# Tuning a nanobody against YabP

The target is the bacterial sporulation protein YabP, and the starting design is a nanobody of 112 residues.

Target: MEFEHKMEGQTQIVTLKNRKNLEITGIKKIESLNSEEFFIHTNLGDMLVRGEQLEMQHLDIEKGILWINGLVYSIEYVESLKKNKNKSSFMGKLFK

Starting design: EVQLVESGGGLVQAGGSLRLSCVASGIIVSESALAWYRQPPGNERDWVATINKRSIFYADSVKGRFTVSRDNAKNTLYLQMNSLEPEDTATYYCWDFDSEIWGQGTLVTVSS

Numbering runs sequentially along each chain, with no antibody scheme, and residues belong to the binder unless marked as the target's. All structures and outcomes here are computed, and none has been confirmed by experiment.

The nanobody sits on two mostly strand segments of the target, residues 28–34 and 54–63. From the framework, W47 lies along target M56 to L59, Y37 hydrogen-bonds to the backbone of target L59, and E44 and R45 form salt bridges with target K63 and E62. CDR2 reaches target L33, while CDR3 spans target K29 to I61.

1. Does S55→F bind more weakly or more strongly than the starting design? Much more weakly, the prediction says. S55, in CDR2, only grazes target N34 and S35, yet with phenylalanine there the binder has no reliable placement. This edge may lack room for a ring.

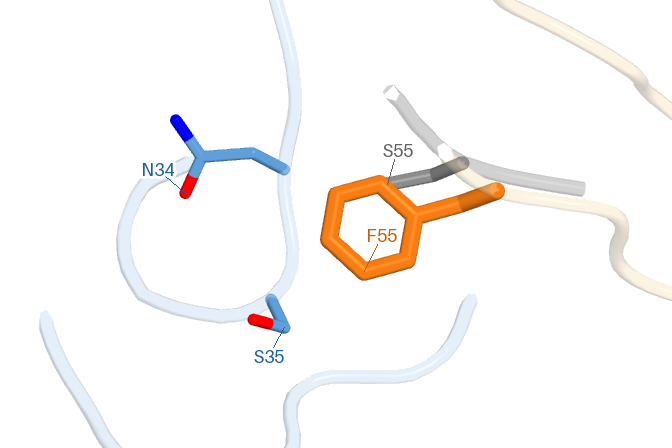
S55→F beside target N34 and S35, with the old side chain gray, the new one orange and target residues blue. Here and below, any dashes link polar atoms that lie close in one sampled model; the text goes by what most predictions agree on, which may be fewer bonds.

2. Is it true that D98→Q weakens binding? Yes, and the predicted loss is large. Both residues make the same backbone hydrogen bond with target K29, so the contacts don't explain it. Aspartate's charge may suit the neighboring lysine, or its short side chain may help shape CDR3.

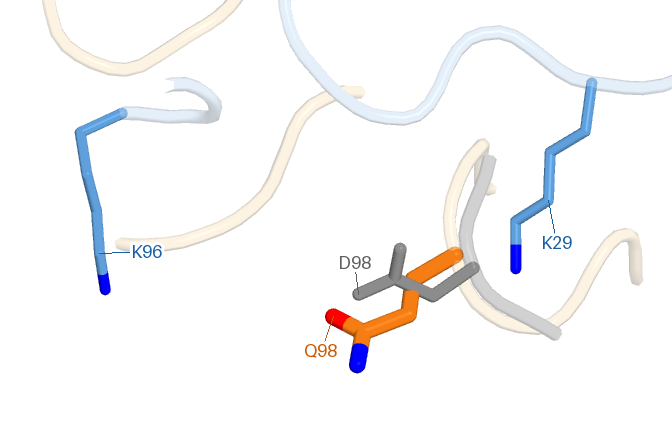
D98→Q with target K29 and K96.

3. Should K53→Q count as a downgrade? No, it is predicted to be a lateral move, and K53 stays. This CDR2 lysine has no lasting contact with the target, and glutamine merely brushes target K96, so little seems to be at stake.

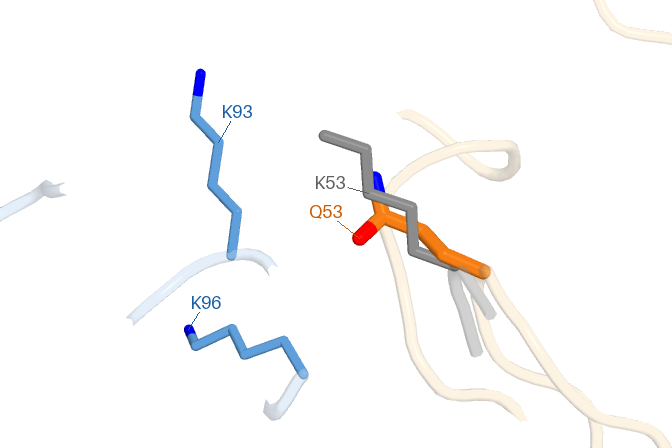
K53→Q with target K93 and K96.

4. Does W95→V at least match the starting design? No, it is predicted to fall far short. The CDR3 tryptophan rests against target I61, and the valine variant finds no dependable pose. Valine is hydrophobic too, but probably too small to replace that broad ring.

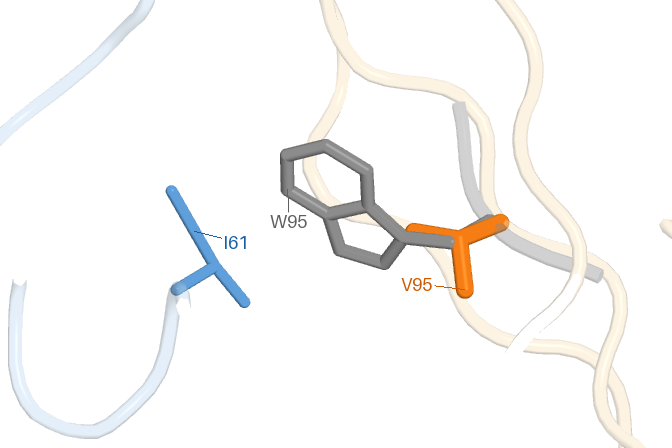
W95→V near target I61, with the variant laid onto the earlier pose.

5. Would E100→Q loosen or tighten binding? Tighten it, by prediction, making this the best design so far. The CDR3 glutamate's salt bridge to target K29 gives way to light contact with target K28 and K29, while W102 gains contact with target E62. Exposed salt bridges are often worth little, and losing this one may let the loop settle differently.

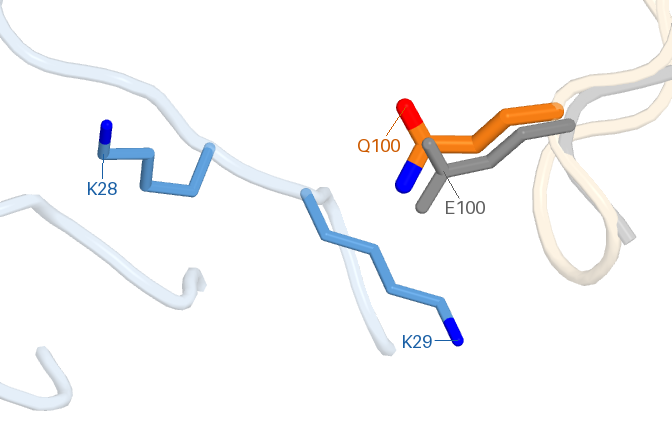
E100→Q with target K28 and K29.

6. Is it fair to suspect that W95→M/D98→Y binds more poorly than the best design so far? Yes, far more poorly in the prediction. The binder adopts a different pose: M95 just reaches target L59 instead of covering target I61, and Y98 trades the backbone bond with target K29 for contact with target L33 and M56. Either substitution could be responsible.

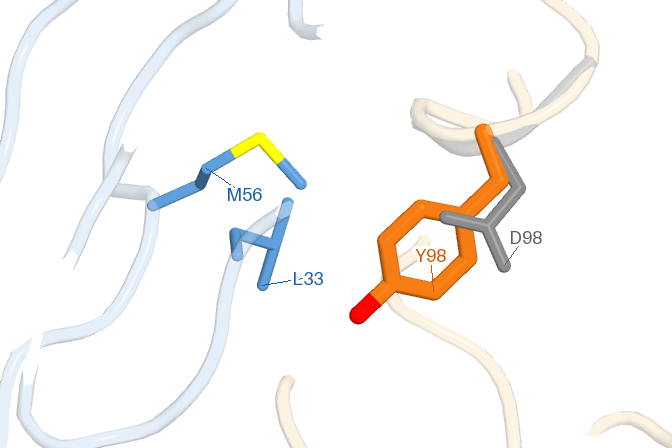
D98→Y with target L33 and M56, with the old binder laid onto the new pose.

7. Is N52→F a step down? Yes, a large predicted one. N52, in CDR2, hydrogen-bonds to the backbone of target L33, whereas phenylalanine leans against target S32 and L33. Elsewhere, D98 loses its backbone bond with target K29, and W102 loses touch with target E62. In this design, the ring seems to come at the expense of other contacts.

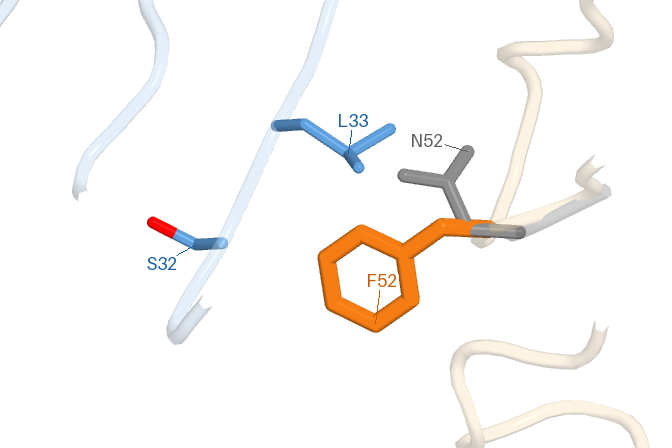
N52→F with target S32 and L33.

8. Does A33→G/R54→E clear the bar set by the best design so far? Yes, it is predicted to surpass it, and both substitutions carry forward. Position 33, in CDR1, makes no steady target contact before or after. In CDR2, R54 has none either, but E54 lies against target N34 and hydrogen-bonds to it, as suits a carboxylate beside an amide. Y37 also gains contact with target I61, and R45 with target E62. The new bond is a plausible cause, though neither substitution is tested alone.

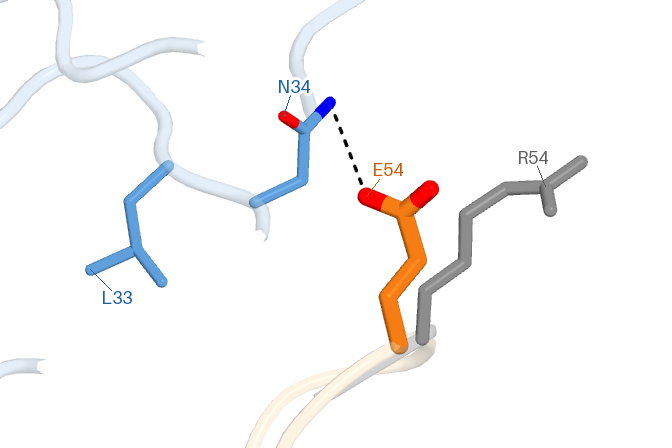
R54→E with target L33 and N34.

9. Which way does F97→N/Q100→W move binding? Sharply toward weaker, as modelled. F97, in CDR3, nestles among target I30, M56 and L59, while asparagine offers a hydrogen bond to the backbone of target I30. W100 shifts from target K29 to target K28 and I61, bonding to the former's backbone, and D98 loses its backbone bond with target K29. The new bonds may not repay the lost hydrophobic contact, but the two effects can't be separated.

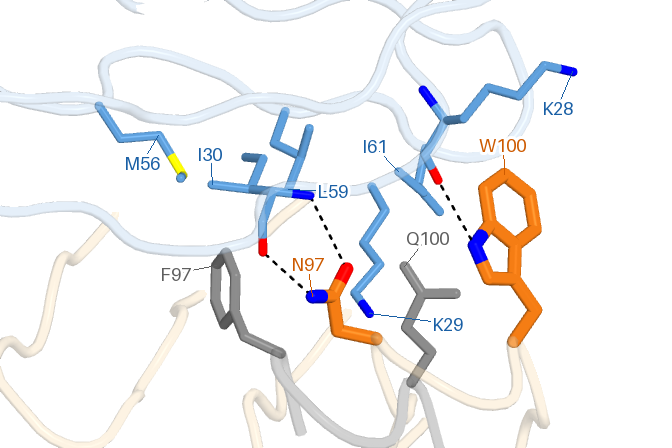
F97→N/Q100→W with target K28, K29, I30, M56, L59 and I61.

10. Would a skeptic be right that N52→Y/S55→D hurts binding? Yes, the predicted drop is steep. N52 bonds to the backbone of target L33 and S55 skims target N34 and S35, but the variant cannot be placed reliably. Both replacements are larger and might crowd this CDR2 edge, though either could be the cause.

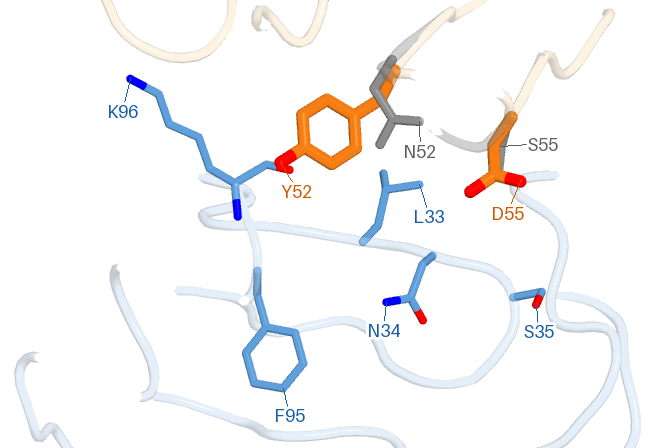
N52→Y/S55→D near target L33, N34, S35, F95 and K96, with the variant laid onto the earlier pose.

11. Is E54→Q/W95→M a downgrade? Yes, a major one by prediction. It alters the partners of both target N34 and target I61, and no convincing pose emerges. Every variant lacking W95 has fared badly, which casts suspicion on the methionine without clearing the glutamine.

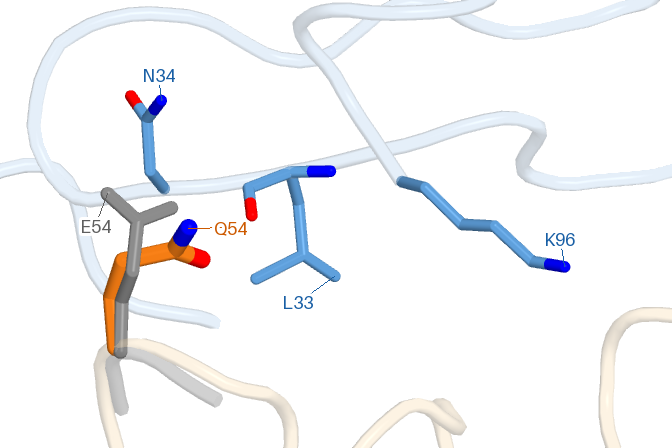
E54→Q near target L33, N34 and K96, with the variant laid onto the earlier pose.

12. Can F57→M keep up with the best design so far? No, it is expected to lag far behind. Methionine keeps this CDR2 position's contacts with target L33, E55 and M56 and adds target F38, and binder K63 regains a salt bridge with target E55. However, T50 loses contact with target M56, and R45 fits less closely against target E62. A rigid ring may support this patch better than a flexible chain.

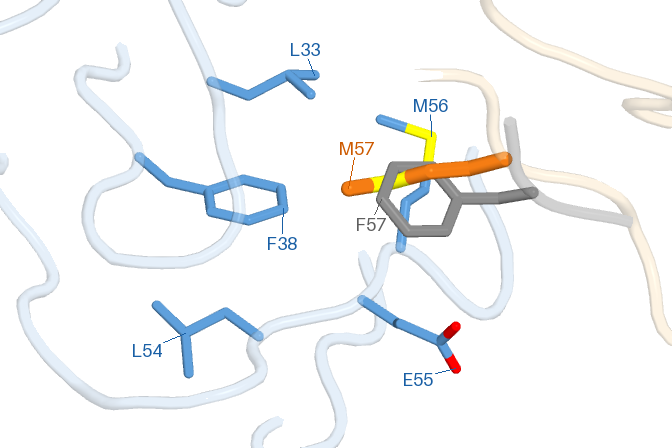
F57→M with target L33, F38, L54, E55 and M56.

13. Does F97→H give a weaker binder or a stronger one? A much weaker one, computationally. The phenylalanine's seat among target I30, M56 and L59 gives way to an uncertain pose. Histidine is aromatic but polar, like the asparagine of round 9, suggesting that this patch needs a nonpolar partner.

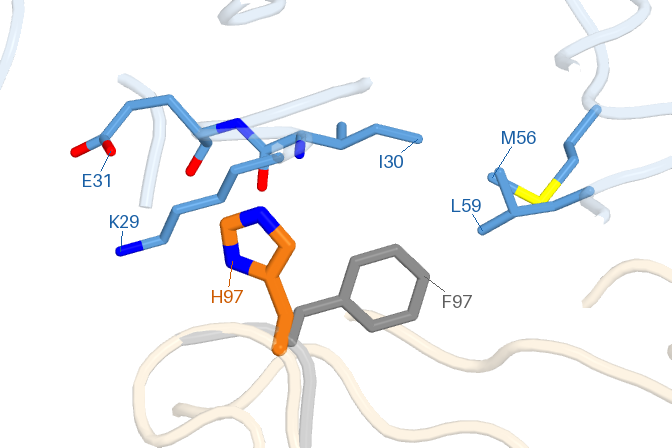
F97→H near target K29, I30, E31, M56 and L59, with the variant laid onto the earlier pose.

14. Is it true that N52→K costs affinity? Yes, a great deal of predicted affinity. N52 has its bond to the backbone of target L33, but the lysine variant has no trustworthy pose. A charge may be hard to accommodate so close to that leucine.

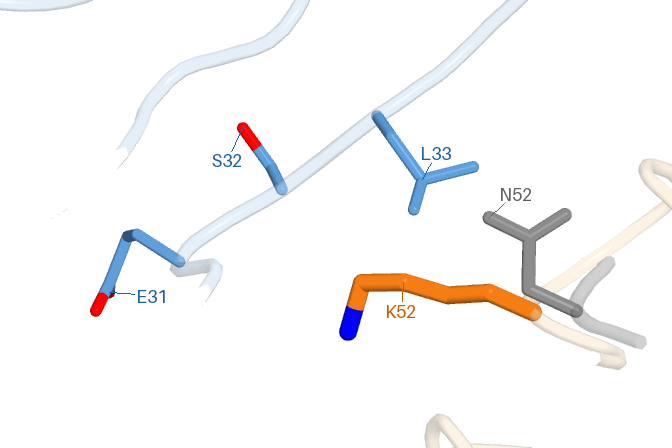
N52→K with target E31, S32 and L33.

15. Should N52→E be considered a step backward? Yes, a long one in the model. Glutamate replaces the same partner of target L33, and again the pose is unresolved. With both signs faring badly, the site seems to dislike long, charged side chains generally.

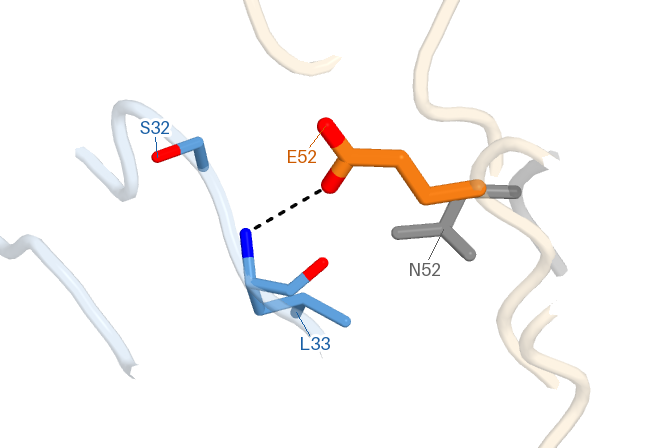
N52→E with target S32 and L33.

16. Does N52→F, now made alongside G33 and E54, measure up to the best design so far? Yes, it is predicted to beat it, and it is kept. As in round 7, the ring exchanges the backbone bond to target L33 for contact with target S32 and L33. This time, D98 keeps its backbone bond with target K29, and W102 stays against target E62. The substitutions from round 8 may give the ring room or reposition CDR2, though the contacts don't show how.

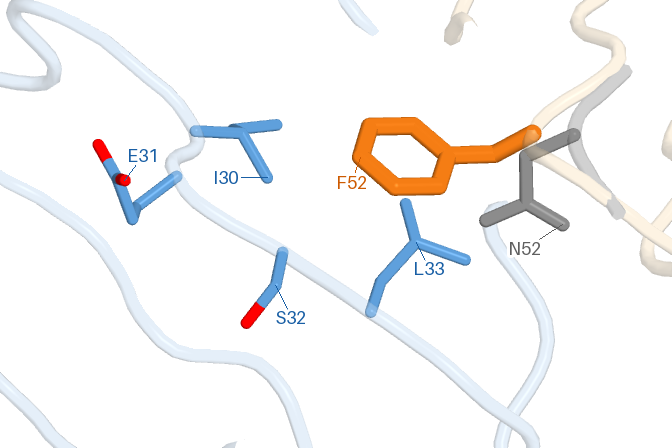
N52→F with target I30, E31, S32 and L33.

The overall best carries A33→G/N52→F/R54→E/E100→Q. It has a confidently modelled interface and is predicted to bind far better than the start.

Final design: EVQLVESGGGLVQAGGSLRLSCVASGIIVSESGLAWYRQPPGNERDWVATIFKESIFYADSVKGRFTVSRDNAKNTLYLQMNSLEPEDTATYYCWDFDSQIWGQGTLVTVSS

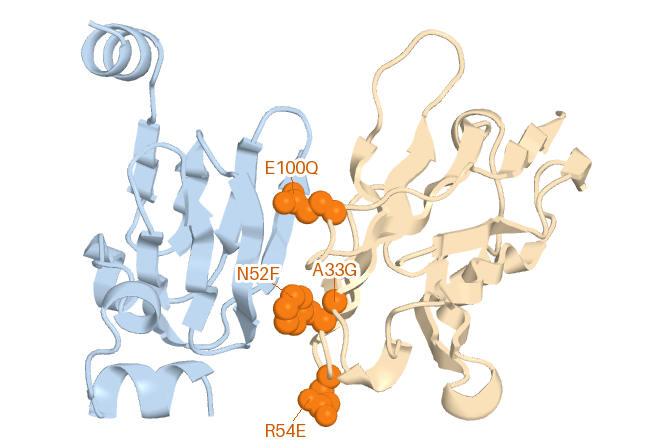
The whole final complex, with the target pale blue, the binder pale orange and the side chains that differ from the start as orange spheres.

So what does YabP want? The predictions favor large aromatic side chains over its hydrophobic strand residues: F97 against target I30, M56 and L59, F57 against target L33 and M56, and W95 against target I61. Framework residues Y37, W47 and W102 extend that surface, although their replacement is untested.

Around the edge, the predictions favor aspartate at 98, which ends up salt-bridged to target K29, neutral glutamine at 100 and a small serine at 55. Glutamate at 54 helps as part of a pair with glycine at 33, although its bond to target N34 is no longer evident in the final model. Phenylalanine at 52 is favored only with that pair in place.

The changes to avoid, on these predictions, are a polar residue at 97, a smaller one at 95, a flexible chain at 57, bulk at 55 and charge at 52.